# Design review: a minibinder for a Defluviimonas STAS domain protein

## The starting design

The target is a STAS domain-containing protein from Defluviimonas.

Target sequence: MRDSEIPTKAIGGASELTLPARLDLTAACPLQDALLSHRGAALNVDAGAVEHLGTPCLQVLLAAAAEWRALRQHLDVTPMSEAFRDALRSFGLTPPDLAAHGSGEINVAGTCTSWA

Starting binder sequence: SDSSDEARDLVQLILNAFIALLRNGKLTKKLVKKTMEDIKDMIKDFELDDEERKELKEQLKNFLSILKAAGEDNEAAEILIEMLEDIIDE

All structures here are computed, as is every verdict on whether a change strengthens, weakens or maintains binding; none is measured.

The 90-residue binder meets a largely helical patch of the target with two helices and their connecting loop. On helix 1, binder Leu10 rests against target Leu25, and binder Leu13 against target Gln32 and Val60. Binder Ala17 and Phe18 touch target Gln59, and binder Leu21 meets target Leu62. In the loop, binder Lys26 forms a salt bridge with target Asp97, and binder Thr28 hydrogen-bonds to the backbone of target Phe91.

Along helix 2, binder Lys30, Leu31 and Lys34 gather around target Phe91. Binder Thr35 and Asp38 hydrogen-bond to target Gln59 and Thr55, respectively, and binder Met42 reaches target Leu25.

Each step makes substitutions in the binder and is compared with the running best, which is initially this design.

## Both helices around target Gln59

Step 1 makes Leu31Gln and Thr35Tyr on helix 2, and is predicted to diminish binding. Binder Leu31 offers a nonpolar surface to target Phe91, while binder Thr35 hydrogen-bonds to target Gln59. The variant has no reliable modelled placement, so its contacts are unknown. Either an amide beside the aromatic ring or a bulky tyrosine in threonine's space could be responsible.

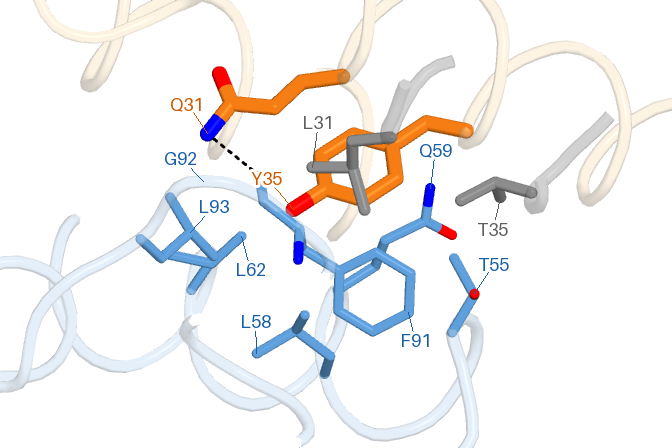
Thr35Tyr and Leu31Gln near target Thr55, Gln59 and Phe91, with old side chains gray, new ones orange and target residues blue. Throughout, dashed lines are the polar contacts of just the one model drawn; the text counts only contacts that most of the models share.

In step 2, Ala17Ile on helix 1 and Lys34Phe on helix 2 are predicted to diminish binding. Beforehand, binder Ala17 touches target Gln59, and binder Lys34 lies along target Thr55 and Phe91. Both replacements add hydrophobic bulk that may fit poorly, but the new complex is too uncertain to show this.

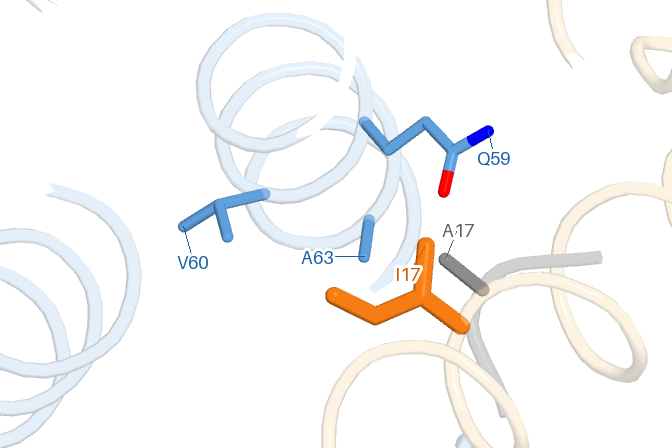
Ala17Ile beside target Gln59, Val60 and Ala63.

Step 3 pairs Thr35Tyr with Asp38Ile on helix 2, a combination predicted to diminish binding. The original side chains hydrogen-bond to target Gln59 and Thr55, a role isoleucine's side chain cannot fill. No dependable binding arrangement emerges. Tyrosine is common to steps 1 and 3, which makes it suspect without isolating it.

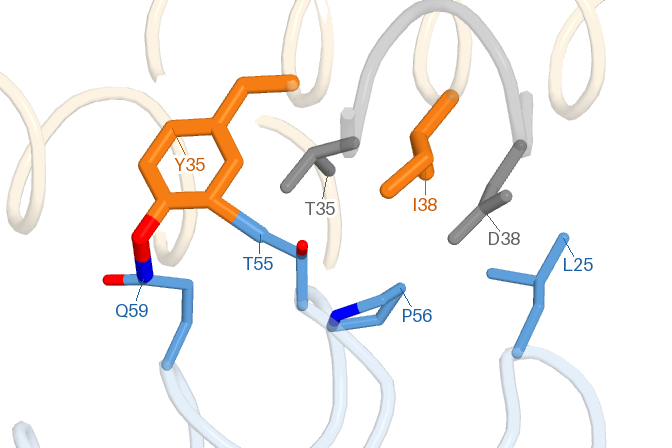
Thr35Tyr and Asp38Ile with target Thr55, Pro56 and Gln59.

Ala17Thr and Ala20Ile, on helix 1, make up step 4 and are predicted to boost binding. Binder Thr17 keeps alanine's contact with target Gln59, adds a hydrogen bond to it and reaches target Ala63. Binder Ala20 only grazes target Ala66, whereas Ile20 settles against target Ala63. A small hydroxyl group suits glutamine's amide, and a larger nonpolar side chain can cover alanine's methyl group, so either may contribute. Both enter the running best.

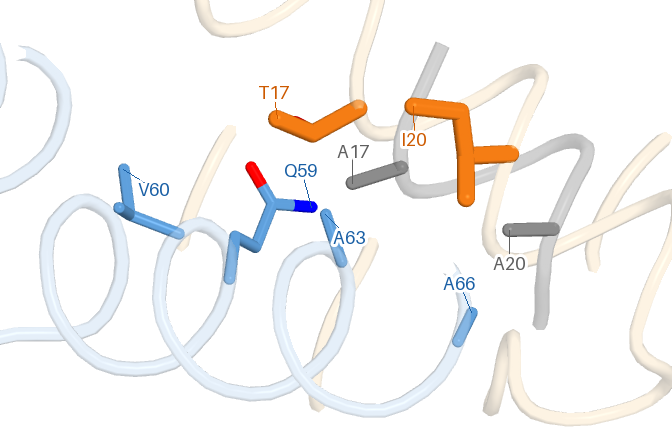
Ala17Thr and Ala20Ile facing target Gln59, Ala63 and Ala66.

Step 5, Leu13Ile on helix 1 with Thr35Leu on helix 2, is predicted to diminish binding sharply. In the running best, binder Leu13 touches target Cys29, Gln32 and Val60, while binder Thr35 lies against target Gln59 and now hydrogen-bonds to target Thr55. The variant cannot be placed with confidence. Losing the hydroxyl at position 35 or moving the branch point at position 13 might be costly.

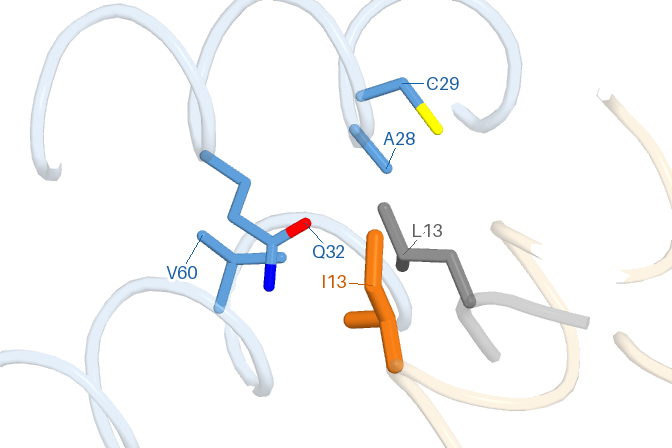
Leu13Ile among target Ala28, Cys29, Gln32 and Val60.

## The loop and its flanking helices

Step 6 introduces Ile14Leu on helix 1 and Lys26Ile in the loop, and is predicted to boost binding greatly. Binder position 14 touches target Pro56 before and after. Binder position 26 gives up its salt bridge with target Asp97 and only brushes target Leu62, while binder Leu21 gains contact with target Ala63. These modest changes do not readily explain so large a gain. Both substitutions are carried forward.

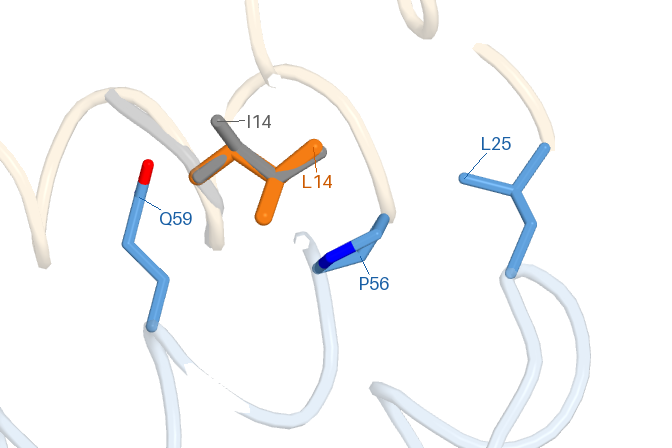
Ile14Leu near target Leu25, Pro56 and Gln59.

With Leu21Ile and Leu31Ile, on either side of the loop, step 7 is predicted to diminish binding substantially. Binder Ile21 keeps target Gln59 and Leu62 but loses Ala63. Binder Leu31 spans target Thr55, Leu58 and Phe91, whereas Ile31 retains only Phe91. Closer contact between binder Ile26 and target Leu62 does not compensate. Leucine branches farther from the backbone, which may put its bulk where these sites need it.

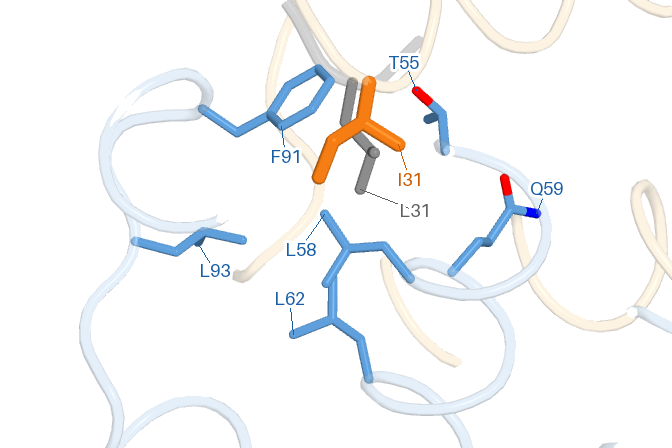
Leu31Ile with target Thr55, Leu58 and Phe91.

## The face of helix 1

Step 8 makes Leu10Tyr alone, early in helix 1, and is predicted to diminish binding markedly. Tyrosine keeps leucine's contacts with target Leu25 and Cys29, touches target Thr26 and hydrogen-bonds to its backbone. Binder Asp38 also regains its hydrogen bond to target Thr55. The contacts leave the loss unexplained, though the large ring may be hard to accommodate.

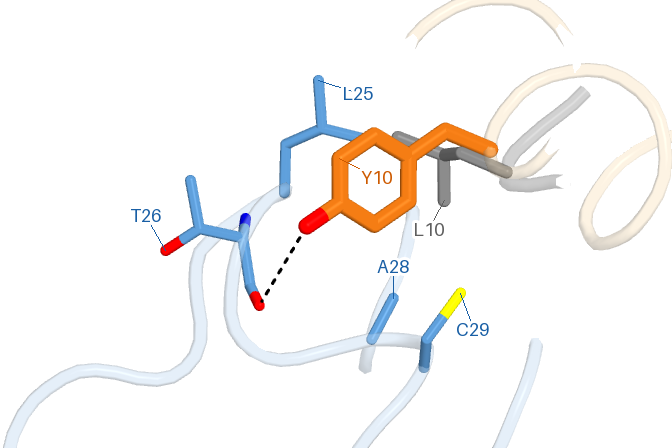
Leu10Tyr beside target Leu25, Thr26 and Cys29.

In step 9, Leu21Lys, toward the other end of the helix, is predicted to diminish binding severely. Binder Leu21 nestles against target Gln59, Leu62 and Ala63; with lysine, no trustworthy complex is obtained. The likely difficulty is burying a charge in a mostly nonpolar site.

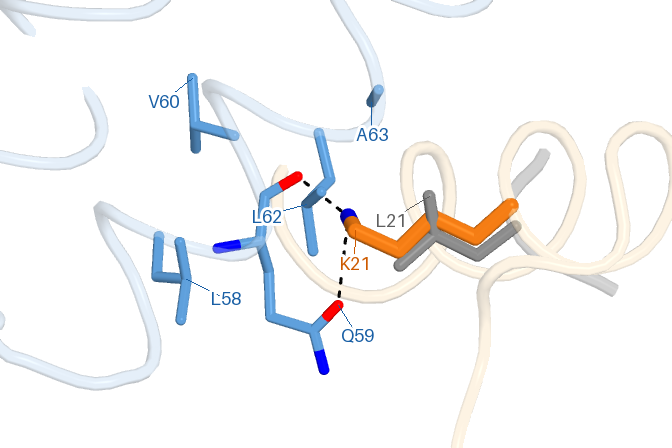
Leu21Lys facing target Gln59, Leu62 and Ala63.

Step 10 combines Leu13Ile and Leu14Gln, which are predicted to diminish binding greatly. Binder Leu13 touches target Ala28, Cys29 and Gln32, but Ile13 reaches only Cys29. Binder Gln14 stays against target Pro56 and adds hydrogen bonds to its backbone and to target Gln59. Meanwhile, binder Thr17 exchanges its hydrogen bond to Gln59 for simple contact. The new polar bonds may not repay the lost packing and the displaced bond.

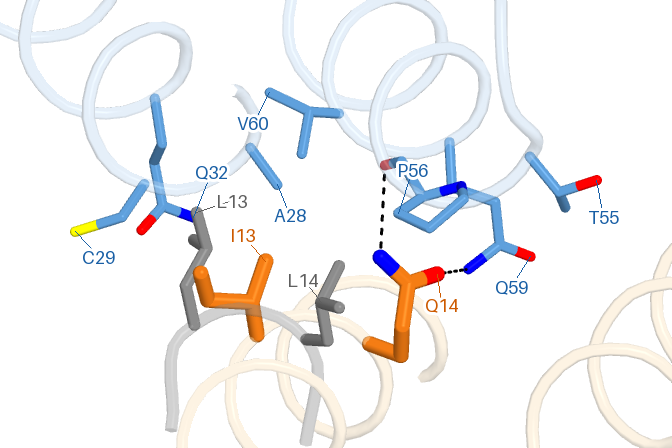
Leu13Ile and Leu14Gln near target Cys29, Gln32, Pro56 and Gln59.

Leu13Lys and Ile20Leu follow in step 11 and are predicted to diminish binding steeply. The old side chains cover target Ala28, Cys29 and Gln32 from position 13, and target Ala63 from position 20. The new ones cannot be located reliably. Introducing a charge is the more drastic change, although the effects cannot be separated.

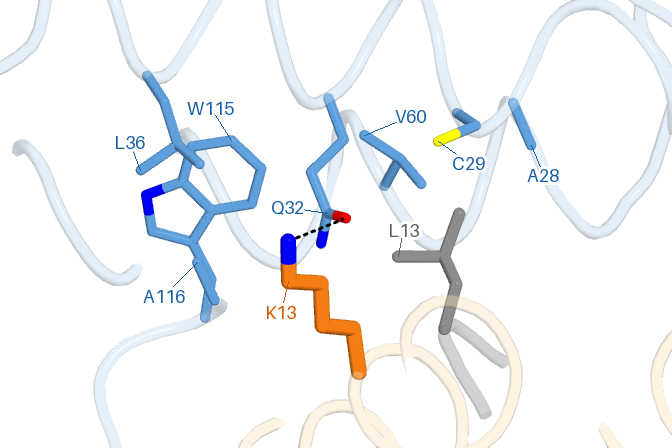
Leu13Lys with target Ala28, Cys29, Gln32 and Val60.

Step 12, the single substitution Thr17His, is predicted to diminish binding by a wide margin. Both side chains touch target Val60 and Ala63, but histidine hydrogen-bonds to target Gln32 instead of Gln59. This suggests that the particular partner matters, or that the middle of this face has too little room for a ring.

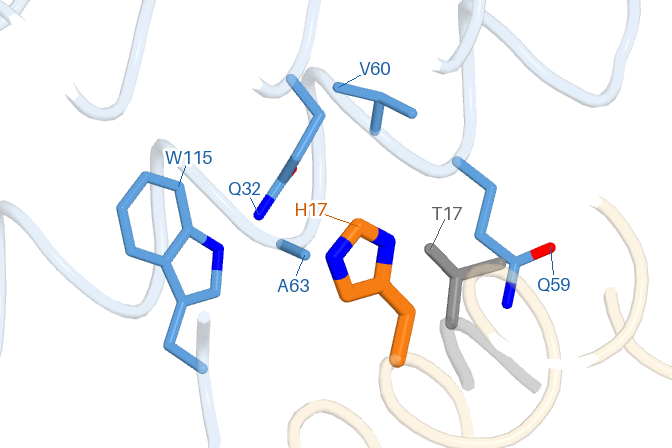
Thr17His among target Gln32, Gln59, Val60 and Ala63.

On its own in step 13, Leu13Gln is predicted to diminish binding sharply. Leucine supplies a nonpolar surface to target Ala28, Cys29 and Gln32, while the glutamine variant finds no convincing position on the target. Because the side chains are broadly similar in size, polarity is the likelier cause.

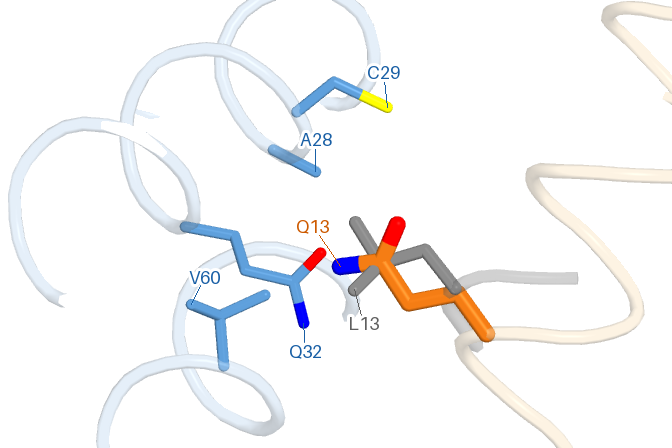
Leu13Gln beside target Ala28, Cys29 and Gln32.

Step 14 brings Ile20Val and Leu21Phe together and is predicted to diminish binding substantially. Binder position 20 still touches target Ala63, and position 21 still meets target Gln59, Leu62 and Ala63. The unchanged partners offer no explanation. Valine may cover less surface, or the rigid phenyl ring may fit less snugly than leucine.

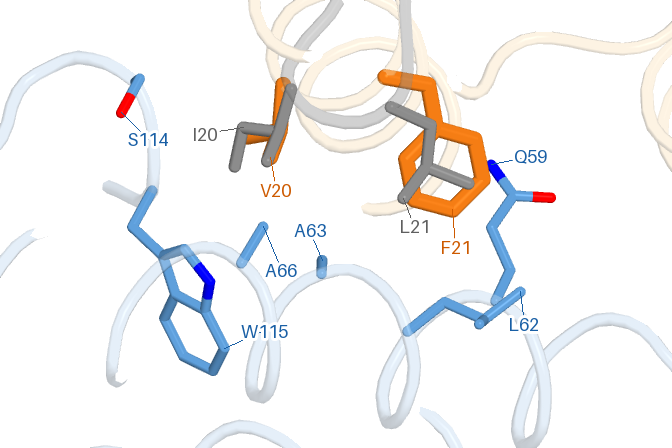
Leu21Phe and Ile20Val near target Gln59, Leu62, Ala63 and Ala66.

In step 15, Leu13Val is predicted to boost binding. Valine keeps target Cys29 and Gln32 but lets go of Ala28, and binder Thr17 gains packing against target Gln59. A shorter side chain that remains nonpolar may let the helix seat better. Isoleucine branches similarly but is larger, and its poor results came alongside other substitutions. Val13 joins the running best.

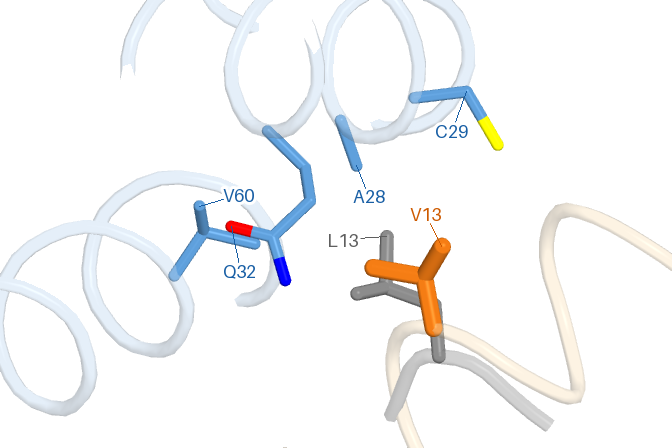
Leu13Val facing target Ala28, Cys29, Gln32 and Val60.

## Around target Pro56, Leu62 and Phe91

Step 16 makes Leu21Gln on helix 1 and Lys34Tyr on helix 2, and is predicted to diminish binding severely. Binder Gln21 hydrogen-bonds to target Gln59 but forfeits leucine's packing against target Gln59, Leu62 and Ala63. Target Gln59 also loses its contact with binder Phe18 and its hydrogen bond to the backbone of binder Leu14. Binder Tyr34 keeps lysine's partners, target Thr55 and Phe91, so suspicion falls mainly on position 21.

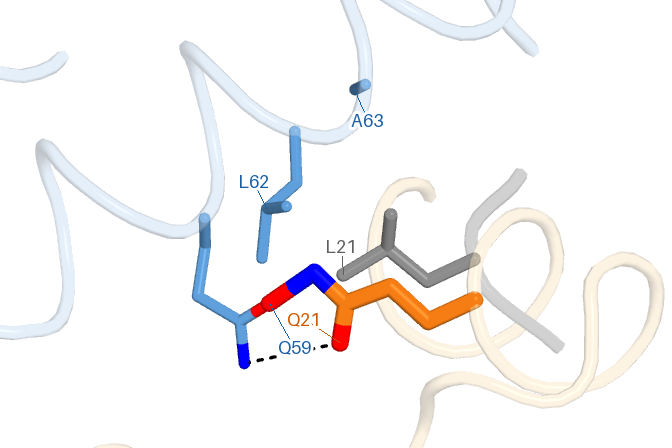
Leu21Gln with target Gln59, Leu62 and Ala63.

Leu14Ile, in step 17, restores a starting residue on helix 1 and is predicted to leave binding about the same. Either side chain touches target Pro56. The backbone hydrogen bond to target Gln59 disappears, while binder Val13 gains contact with target Ala28 and binder Thr35 bonds to target Thr55. This hints that step 6 owes more to replacing binder Lys26, although neighbouring position 13 has since changed. The running best keeps Leu14.

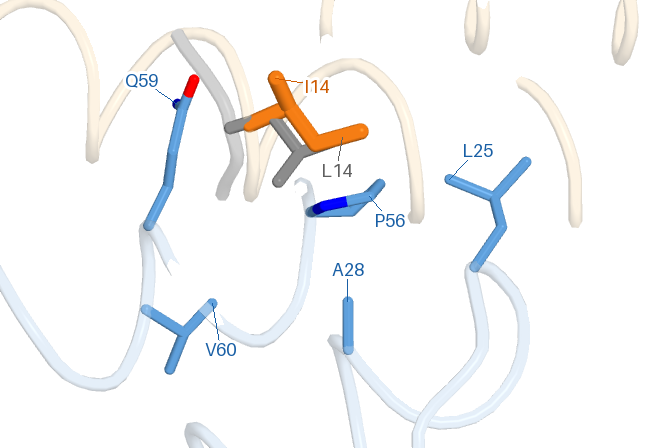
Leu14Ile near target Leu25, Pro56 and Gln59.

## The edges of the interface and their surroundings

Step 18 pairs Leu10Ile on helix 1 with Ile26Glu in the loop, and is predicted to boost binding. Binder Ile10 preserves leucine's contacts with target Leu25 and Cys29. Where binder Ile26 scarcely reaches target Leu62, Glu26 forms a salt bridge with target Arg69. A nearby positive charge would fit the progression from lysine through isoleucine to glutamate, but position 26 is never changed alone. Both substitutions are kept.

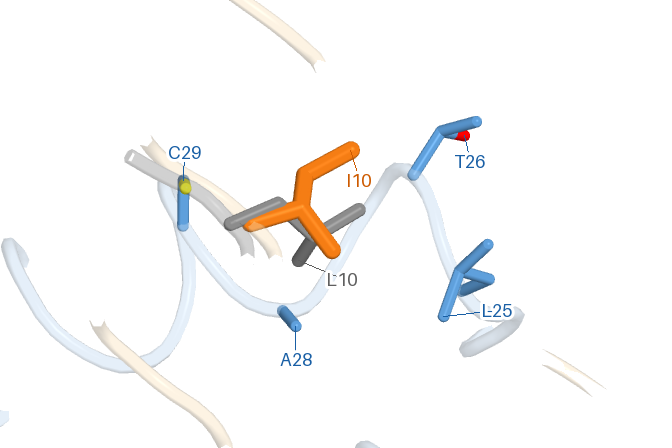
Leu10Ile beside target Leu25, Thr26, Ala28 and Cys29.

In step 19, Asp5Gln early in helix 1 and Asn74Ser in a later loop are predicted to leave binding essentially unchanged. Neither binder position has a consistent target contact before or after, which probably explains the indifference. Neither substitution is carried forward.

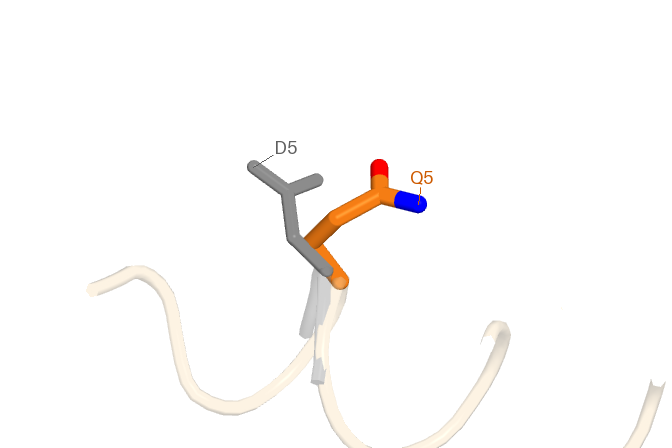
Asp5Gln on the binder, with no target residue close enough to be drawn.

## The interface as a whole

The best design overall comes from step 18 and is predicted to bind far better than the start. It carries Leu10Ile, Leu13Val, Ile14Leu, Ala17Thr, Ala20Ile and Lys26Glu.

Final binder sequence: SDSSDEARDIVQVLLNTFIILLRNGELTKKLVKKTMEDIKDMIKDFELDDEERKELKEQLKNFLSILKAAGEDNEAAEILIEMLEDIIDE

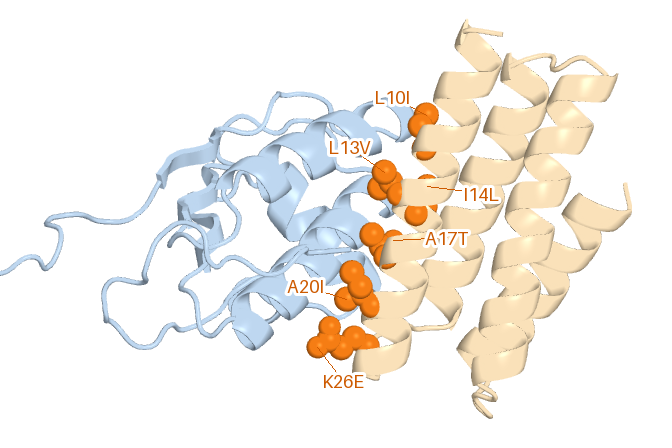
The whole final complex, with the target pale blue, the binder pale orange and side chains that differ from the start as orange spheres.

The predictions favor an aliphatic face on binder helix 1 with a small polar residue at its centre. Position 10 suits isoleucine or leucine against target Leu25 and Cys29, and position 13 suits valine against target Cys29 and Gln32. Position 14 accepts leucine or isoleucine over target Pro56. Binder Thr17 supplies the central hydrogen bond to target Gln59, with binder Phe18 alongside. Binder Ile20 covers target Ala63, and binder Leu21 spans target Gln59, Leu62 and Ala63; every variant replacing that leucine is predicted to bind much less well.

At the rim, the models favor complementary charges: binder Glu26 with target Arg69, and binder Arg23 with target Glu67. On helix 2 they support keeping binder Lys30, Leu31 and Lys34 around target Phe91, the small polar binder Thr35 at target Gln59, and binder Asp38 and Met42 at target Pro56 and Leu25. That evidence is weaker, since this helix is altered only in paired substitutions.

The predictions argue against rings at binder positions 10 and 17, glutamine at 13 and lysine at 21, and more tentatively against bulk at 35. They also discourage trading close nonpolar packing for extra hydrogen bonds.